# Reading the interface between a minibinder and a DHHA1 domain

The target was a DHHA1 domain-containing protein from a Marinimicrobia bacterium: MGNILSNLTFECDNELAWFIIDKSTLDECDSTPEEVGGLTDFVRTIRGVEVALMILDSGHDTCRINYRSKGKYIINGIAKTLGGGGHPLAAGAVLEGSMETVLPKVLNETKQSLQEQKYQSK

The starting binder was this 64-residue miniprotein: SPGRTVTSEEFKAAVKAFFRMFREATAAGGGKLTTEQIIERIHAALEAYPDDPDFALLRRLLNQ

The site on the target included a strand running through Leu8 and Phe10, an acidic stretch around Glu28 and Glu35, and a helix bearing Leu39 and Phe42. The binder met it with a short strand and three helices. All structures and binding effects described here were computed, and none was measured. Each candidate carried mutations in the binder and was compared with the current lead, initially the starting design.

## The binder's C-terminus and first helix

The first candidate combined p.Leu61Val and p.Gln64Glu, and computed binding went down. Binder Leu61 had rested on target Leu8, which the shorter valine only grazed. Glu64 gave up the glutamine's contact with target Phe10, and hydrogen bonds from binder Arg4 and Thr5 also disappeared. The C-terminus may have helped secure the neighboring strand.

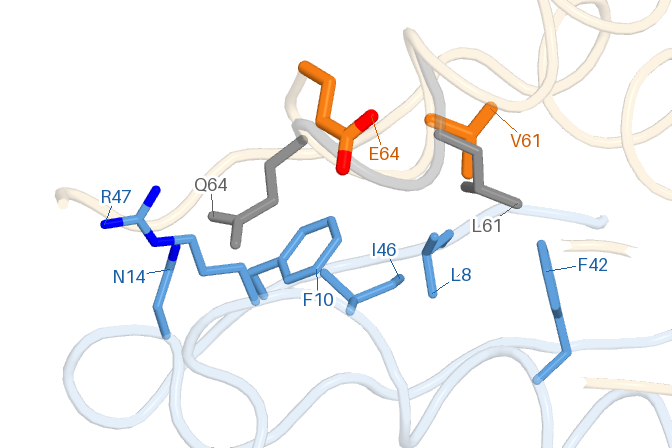
Mutations p.Leu61Val and p.Gln64Glu near target Leu8, Phe10 and Ile46, with old side chains in gray, new ones in orange and target residues in blue. These views use one predicted model apiece and draw its polar contacts as dashes; the text counts only contacts that most of the models share.

With p.Phe19Leu, p.Phe22Val, p.Leu62Asn and p.Gln64Asn, predicted affinity fell. Binder Phe19 had spread across target Cys29, Ser31, Glu35, Val36 and Leu39, whereas leucine missed Ser31 and Leu39. Val22 no longer lay against target Glu34 and Glu35. Asn62 made a backbone hydrogen bond with target Arg47 but left Phe42 and Ile46, and Asn64 left Phe10. Reduced nonpolar coverage was a plausible shared cost.

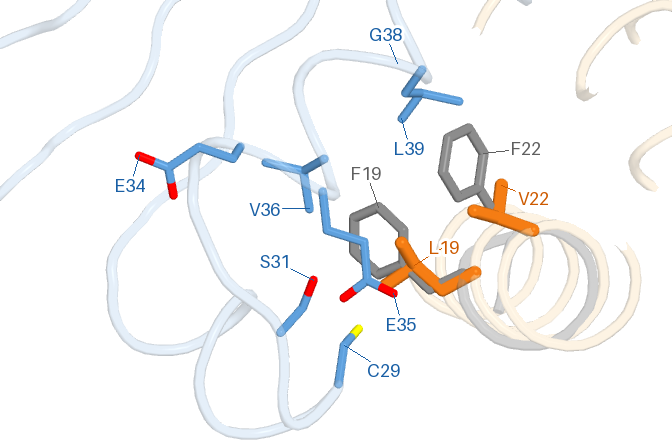
Mutations p.Phe19Leu and p.Phe22Val beside target Cys29, Ser31, Glu34, Glu35 and Leu39.

A candidate carrying p.Thr5Gly, p.Val15Tyr, p.Ile42Asp and p.Leu46Phe came out far behind in the prediction. It had no reliable placement on the target, so only the old contacts could be read. Binder Val15 had touched target Leu39, where tyrosine might have been too bulky. Binder Thr5 had hydrogen-bonded to target Thr9, while binder Ile42 and Leu46 lay by target Phe42, an unpromising neighbor for a charged aspartate.

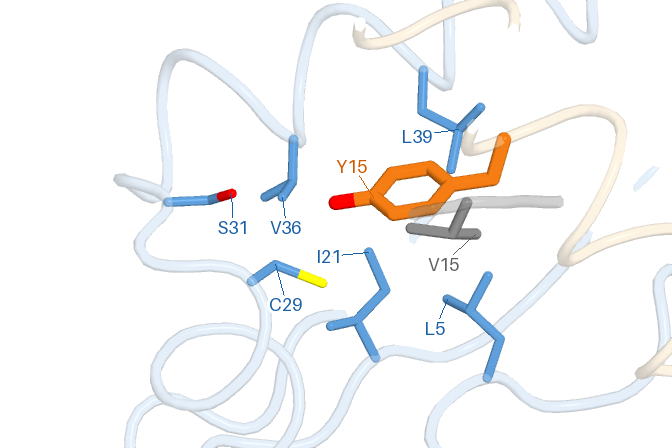
Mutation p.Val15Tyr with target Ile21, Cys29, Val36 and Leu39.

## The paired strands and the surface beside them

The pair p.Val6Ala and p.Leu58Ile left computed binding about the same, and the starting design remained the lead. Ile58 kept the leucine's contact with target Phe42. Binder Val6 had paired its backbone with target Leu8 and packed against its side chain, but alanine hydrogen-bonded to target Asn7 instead. The binder strand also lost its pairing with target Phe10 and found Ile20, Met99 and Glu100, contacts that perhaps offset the losses.

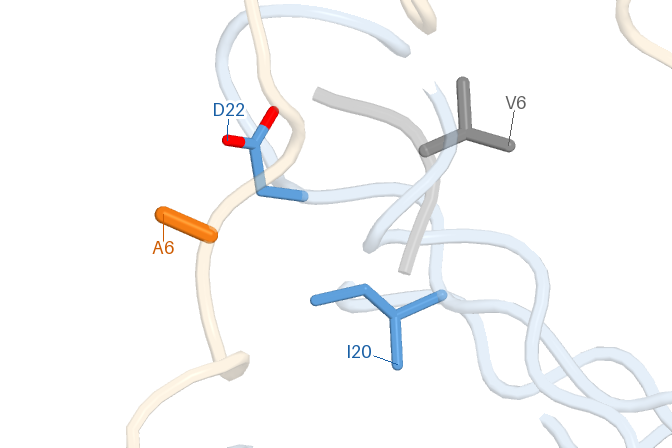
Mutation p.Val6Ala near target Ile20 and Asp22, with the old binder superimposed on the new pose.

Together, p.Phe11Leu, p.Phe18Tyr, p.Leu58Asn and p.Leu62Val were predicted to impair binding. Binder Phe11 had covered target Ser6, Asn7, Leu8 and Phe19, while leucine reached only Leu8 and Phe19. Tyr18 kept its packing and added hydrogen bonds to the target backbone at Glu35, Gly38 and Leu39. Asn58 put a polar group against target Phe42, and Val62 lost target Ile46. The new hydrogen bonds apparently did not compensate for the other changes.

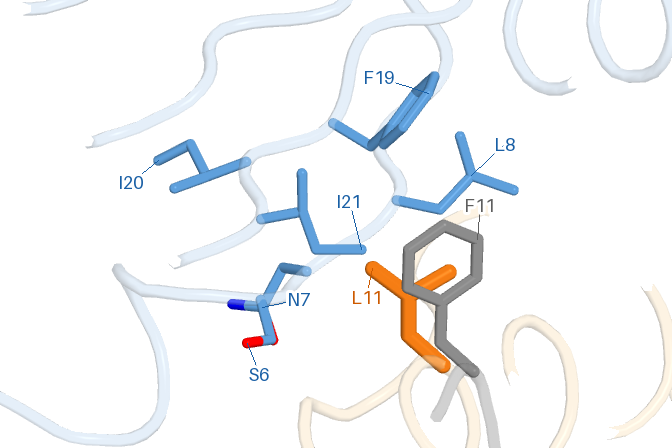
Mutation p.Phe11Leu beside target Ser6, Asn7, Leu8 and Phe19.

Next came p.Arg4Ser with p.Leu46Phe, and predicted affinity fell. Serine preserved the backbone pairing with target Phe10 but lacked the arginine's hydrogen bond to Asn14. Binder Phe46 lay on target Phe42 just as leucine had. The lost bond or the added bulk could have been responsible.

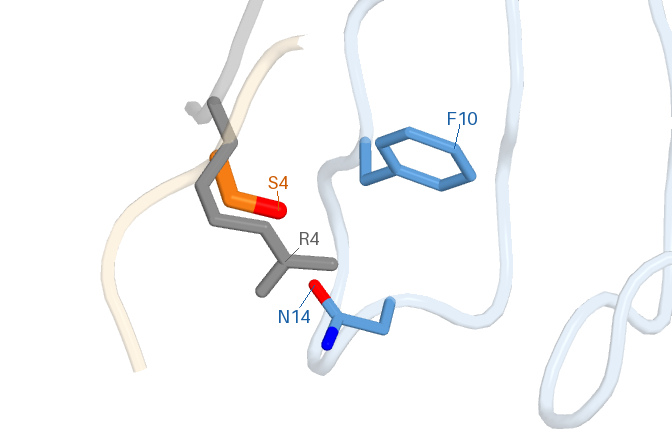
Mutation p.Arg4Ser with target Phe10 and Asn14.

The combination of p.Arg4Tyr and p.Phe11His was predicted to destabilize the complex. Binder Tyr4 lost the bonds to target Phe10 and Asn14, and the more polar His11 kept target Asn7 and Phe19 but lost Ser6 and Leu8. The binder shifted, and its Val6 no longer paired with target Leu8. This suggested that the strand pairing depended on the side chains around it.

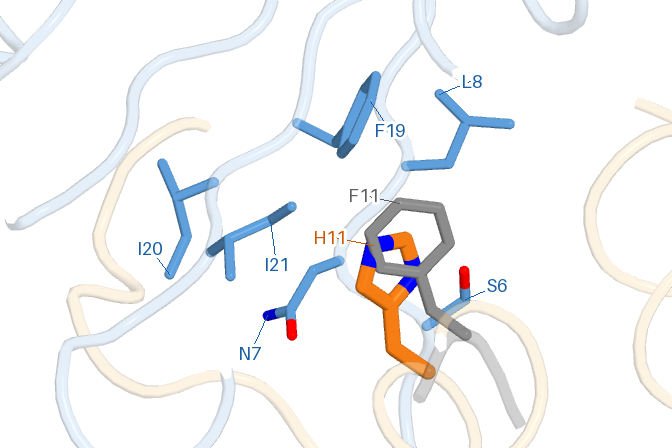
Mutation p.Phe11His near target Asn7, Leu8 and Phe19.

For p.Val6Tyr with p.Val15Lys, computed binding went down sharply. No dependable pose emerged. The two valines had sat against target Leu8 and Leu39, respectively, and a large ring or a charged chain probably suited those nonpolar spots poorly. Both candidates that enlarged binder Val15 had now lacked a clear pose, although neither changed it alone.

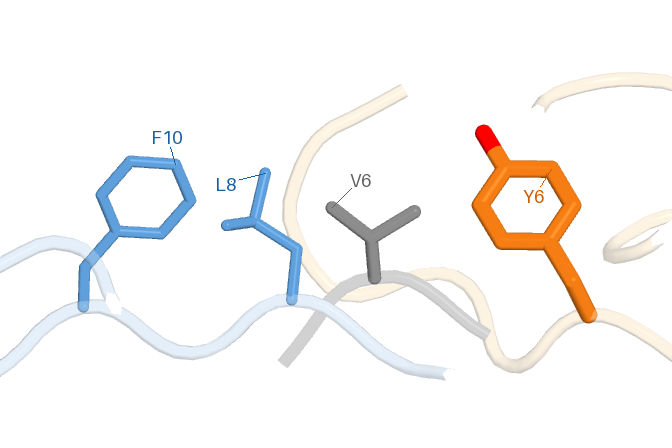
Mutation p.Val6Tyr beside target Leu8 and Phe10, with the variant superimposed on the earlier design's pose.

Introducing p.Phe11Ile, p.Lys12Gln, p.Lys16Arg and p.Leu62Glu made predicted affinity fall steeply. Gln12 gained hydrogen bonds to target Ile20, Asp22 and Thr25, and Arg16 kept the salt bridge to target Glu28 while also bonding to Thr25. However, Ile11 lost target Ser6 and Leu8, and Glu62 scarcely reached target Phe42 and Ile46. Again, extra polar contacts seemed a poor exchange for hydrophobic packing.

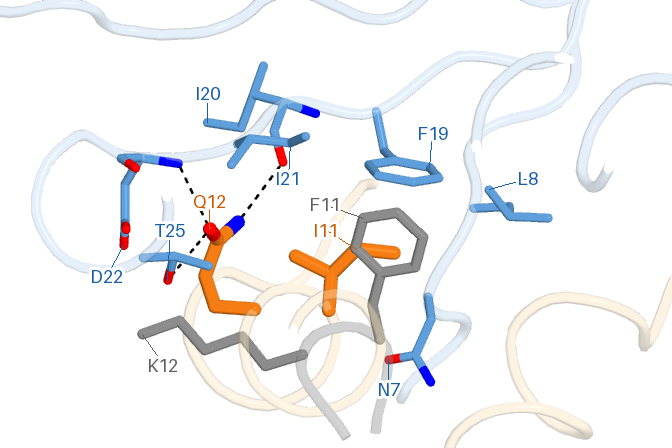
Mutations p.Phe11Ile and p.Lys12Gln with target Leu8, Phe19, Ile20, Asp22 and Thr25.

With p.Ser8Ala and p.Ala25Leu, computed binding went up. Binder Ser8 had touched target Leu5 and hydrogen-bonded to the Ser6 backbone. Alanine instead rested on target Ser6 and bonded to Asn7 through its own backbone. Nearby, binder Val6 gained target Phe10, and binder Phe11 gained target Leu5 and Val43, although the hydrogen bonds to target Asn14 and Thr9 were lost. Position 25 made no lasting target contact before or after. Better seating of the nonpolar residues may have explained the gain, but the two mutations were not separated. Both were carried into the new lead.

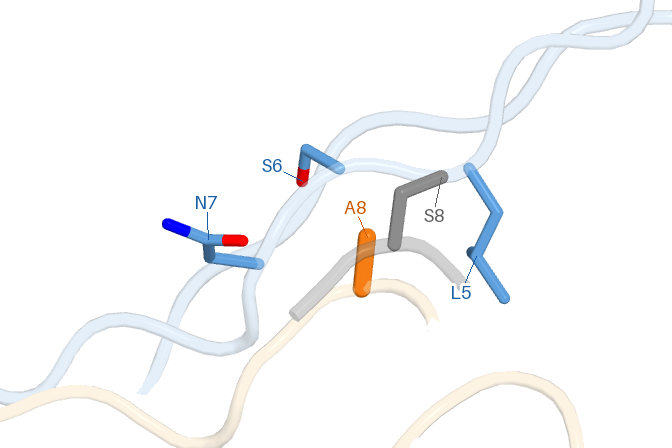
Mutation p.Ser8Ala beside target Leu5, Ser6 and Asn7.

## The target's helical face

A candidate with p.Phe22His, p.Ile39Pro, p.His43Tyr and p.Leu62Gln came out behind the current lead in the prediction. His22 kept its contacts with target Glu34 and Glu35. Pro39 lost the isoleucine's hold on target Phe42, and proline, lacking a backbone NH, may also have disturbed the binder's second helix. Tyr43 touched target Thr45 without the histidine's hydrogen bond. Gln62 formed its own bond to that threonine but lost target Ile46.

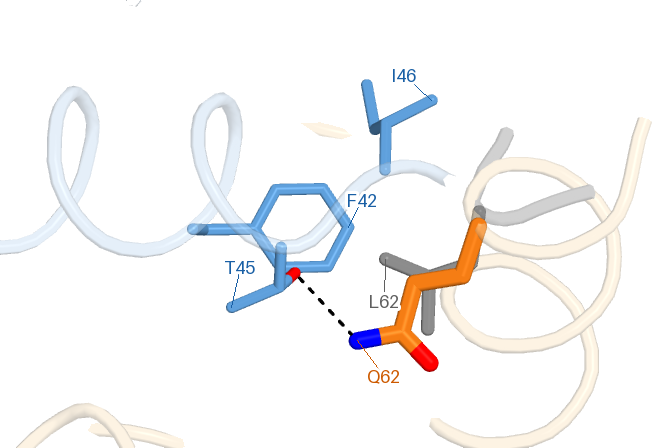
Mutation p.Leu62Gln with target Phe42, Thr45 and Ile46.

Predicted affinity fell with p.Val6His and p.His19's arrival by p.Phe19His. In the current lead, binder Phe19 touched target Leu26, Cys29, Ser31, Glu35 and Leu39. Histidine hydrogen-bonded to Ser31 and stayed on Glu35, but left the nonpolar residues. His6 still touched target Leu8 without pairing with its backbone, and binder Arg4 came unpaired from target Phe10. Either region could have accounted for the decline.

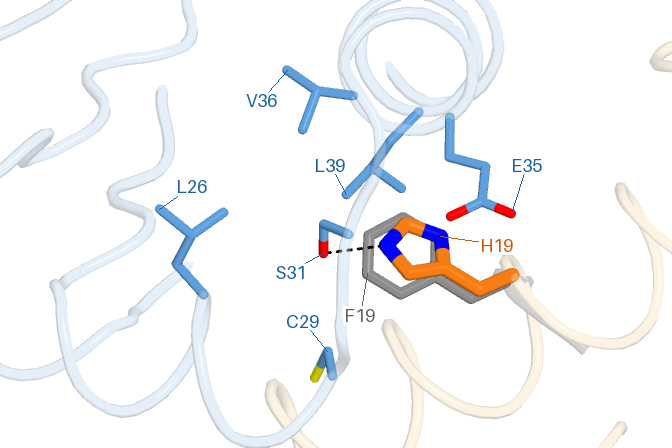
Mutation p.Phe19His among target Leu26, Cys29, Ser31, Glu35 and Leu39.

The mutations p.Thr7Gly and p.Ile39Thr were predicted to impair binding. Binder position 7 only brushed target Asn7 in either form, though glycine could have loosened the loop. The smaller, more polar Thr39 lost its contact with target Phe42. Binder Arg4 regained its bond to target Asn14, evidently without making up the difference.

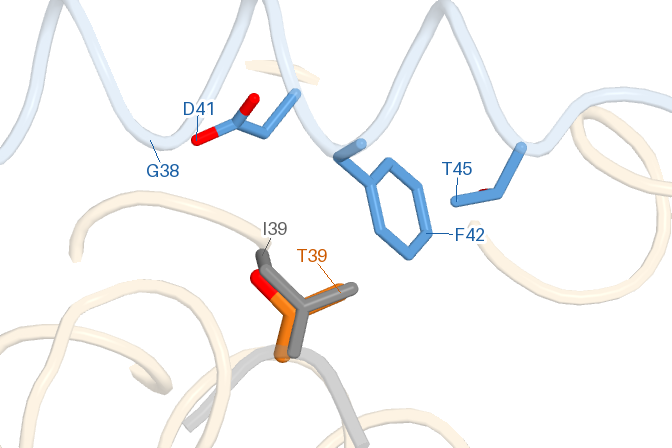
Mutation p.Ile39Thr near target Asp41, Phe42 and Thr45.

The set p.Thr7Pro, p.Glu36Asp, p.Leu46Ala and p.Ala56Ile was predicted to stabilize the complex. Binder Glu36 had lacked a stable target contact, whereas aspartate formed a salt bridge with target Arg44, despite lying near the like-charged Asp41. Binder Ile39 also gained contact with target Asp41. Pro7 still only brushed target Asn7 and may have stiffened the loop. Positions 46 and 56 had no consistent target contact in either design. The salt bridge was a plausible contributor, but was never tested alone. All four mutations joined the lead.

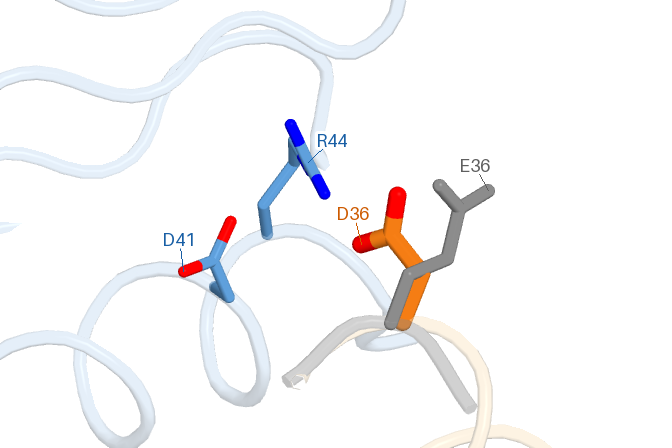
Mutation p.Glu36Asp with target Asp41 and Arg44.

With p.Gly3Tyr, p.Phe19Asn, p.His43Gln and p.Leu58Ala, computed binding went down heavily. Tyr3 gained packing on target Glu11, and Gln43 preserved the hydrogen bond to target Thr45. Asn19, like histidine before it, bonded to target Ser31 but abandoned Leu26, Cys29 and Leu39. Ala58 hardly reached target Phe42. Uncovering these nonpolar patches probably outweighed the added contact.

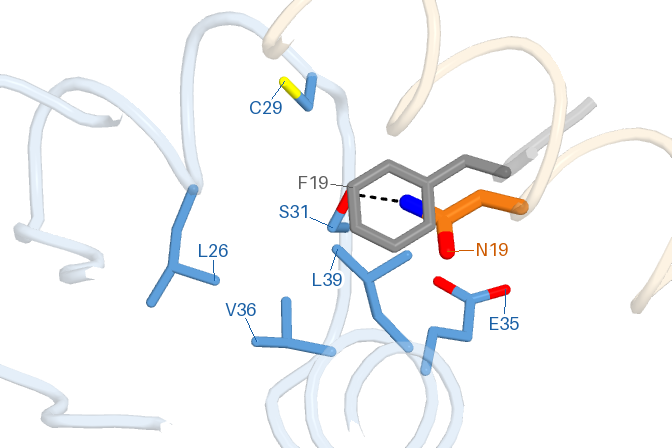
Mutation p.Phe19Asn beside target Leu26, Cys29, Ser31, Glu35 and Leu39.

Combining p.Ala8Met, p.Phe19Tyr, p.Ile39Met and p.Leu61Ile produced a candidate that came out far behind in the prediction. Met8 added contact with target Leu5, Met39 added target Thr45, and Ile61 stayed on target Phe42 and Ile46. Tyr19 hydrogen-bonded to the backbone of target Glu35 but lost Leu26 and Ser31, while binder Phe22 slipped off target Glu34. The hydroxyl may have displaced the ring, although these modest contact changes did not explain so large a drop.

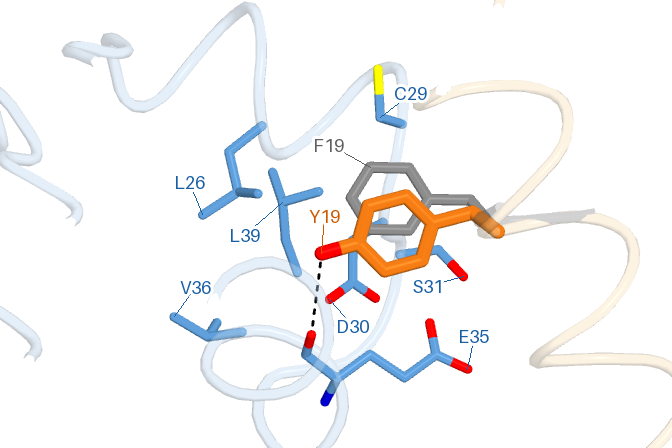
Mutation p.Phe19Tyr with target Leu26, Cys29, Ser31, Glu35 and Leu39.

## The interface as a whole

The best design carried p.Thr7Pro, p.Ser8Ala, p.Ala25Leu, p.Glu36Asp, p.Leu46Ala and p.Ala56Ile. It came out ahead of the starting design in the prediction, with a confidently modelled interface.

Its sequence was: SPGRTVPAEEFKAAVKAFFRMFRELTAAGGGKLTTDQIIERIHAAAEAYPDDPDFILLRRLLNQ

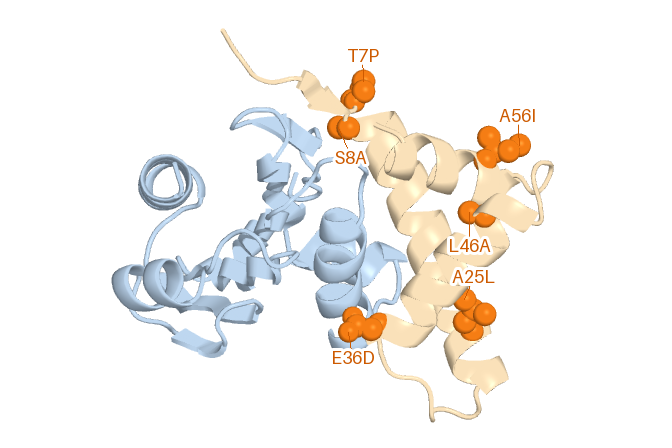
The whole final complex, with the target in pale blue, the binder in pale orange and side chains that differ from the start as orange spheres.

Because mutations always came in groups, the preferences at individual positions remained inferences. The predictions favored a binder strand paired through positions 4 and 6 with target Phe10 and Leu8, followed by proline at 7 and a small alanine at 8. On the first helix they favored phenylalanine at 11, over target Leu8 and Phe19, and at 19, over target Leu26, Cys29 and Leu39. Every candidate that replaced either ring had lower predicted affinity. Between them, a compact valine at 15 suited target Leu39, with binder Phe18 and Phe22 extending the covered surface.

Around target Phe42 and Ile46, the predictions favored aliphatic side chains: isoleucine at binder 39 and 42, and leucine at 58, 61 and 62, with isoleucine apparently tolerated at 58. Polar partners in the best design lay at the rim, where binder Lys12 met target Glu28, Arg23 met Glu35, Asp36 met Arg44 and His43 met Thr45. The changes to avoid, by these predictions, were bulk or charge at binder positions 6 and 15, shorter or polar side chains over target Phe42, and hydrogen bonds gained at the expense of nonpolar packing.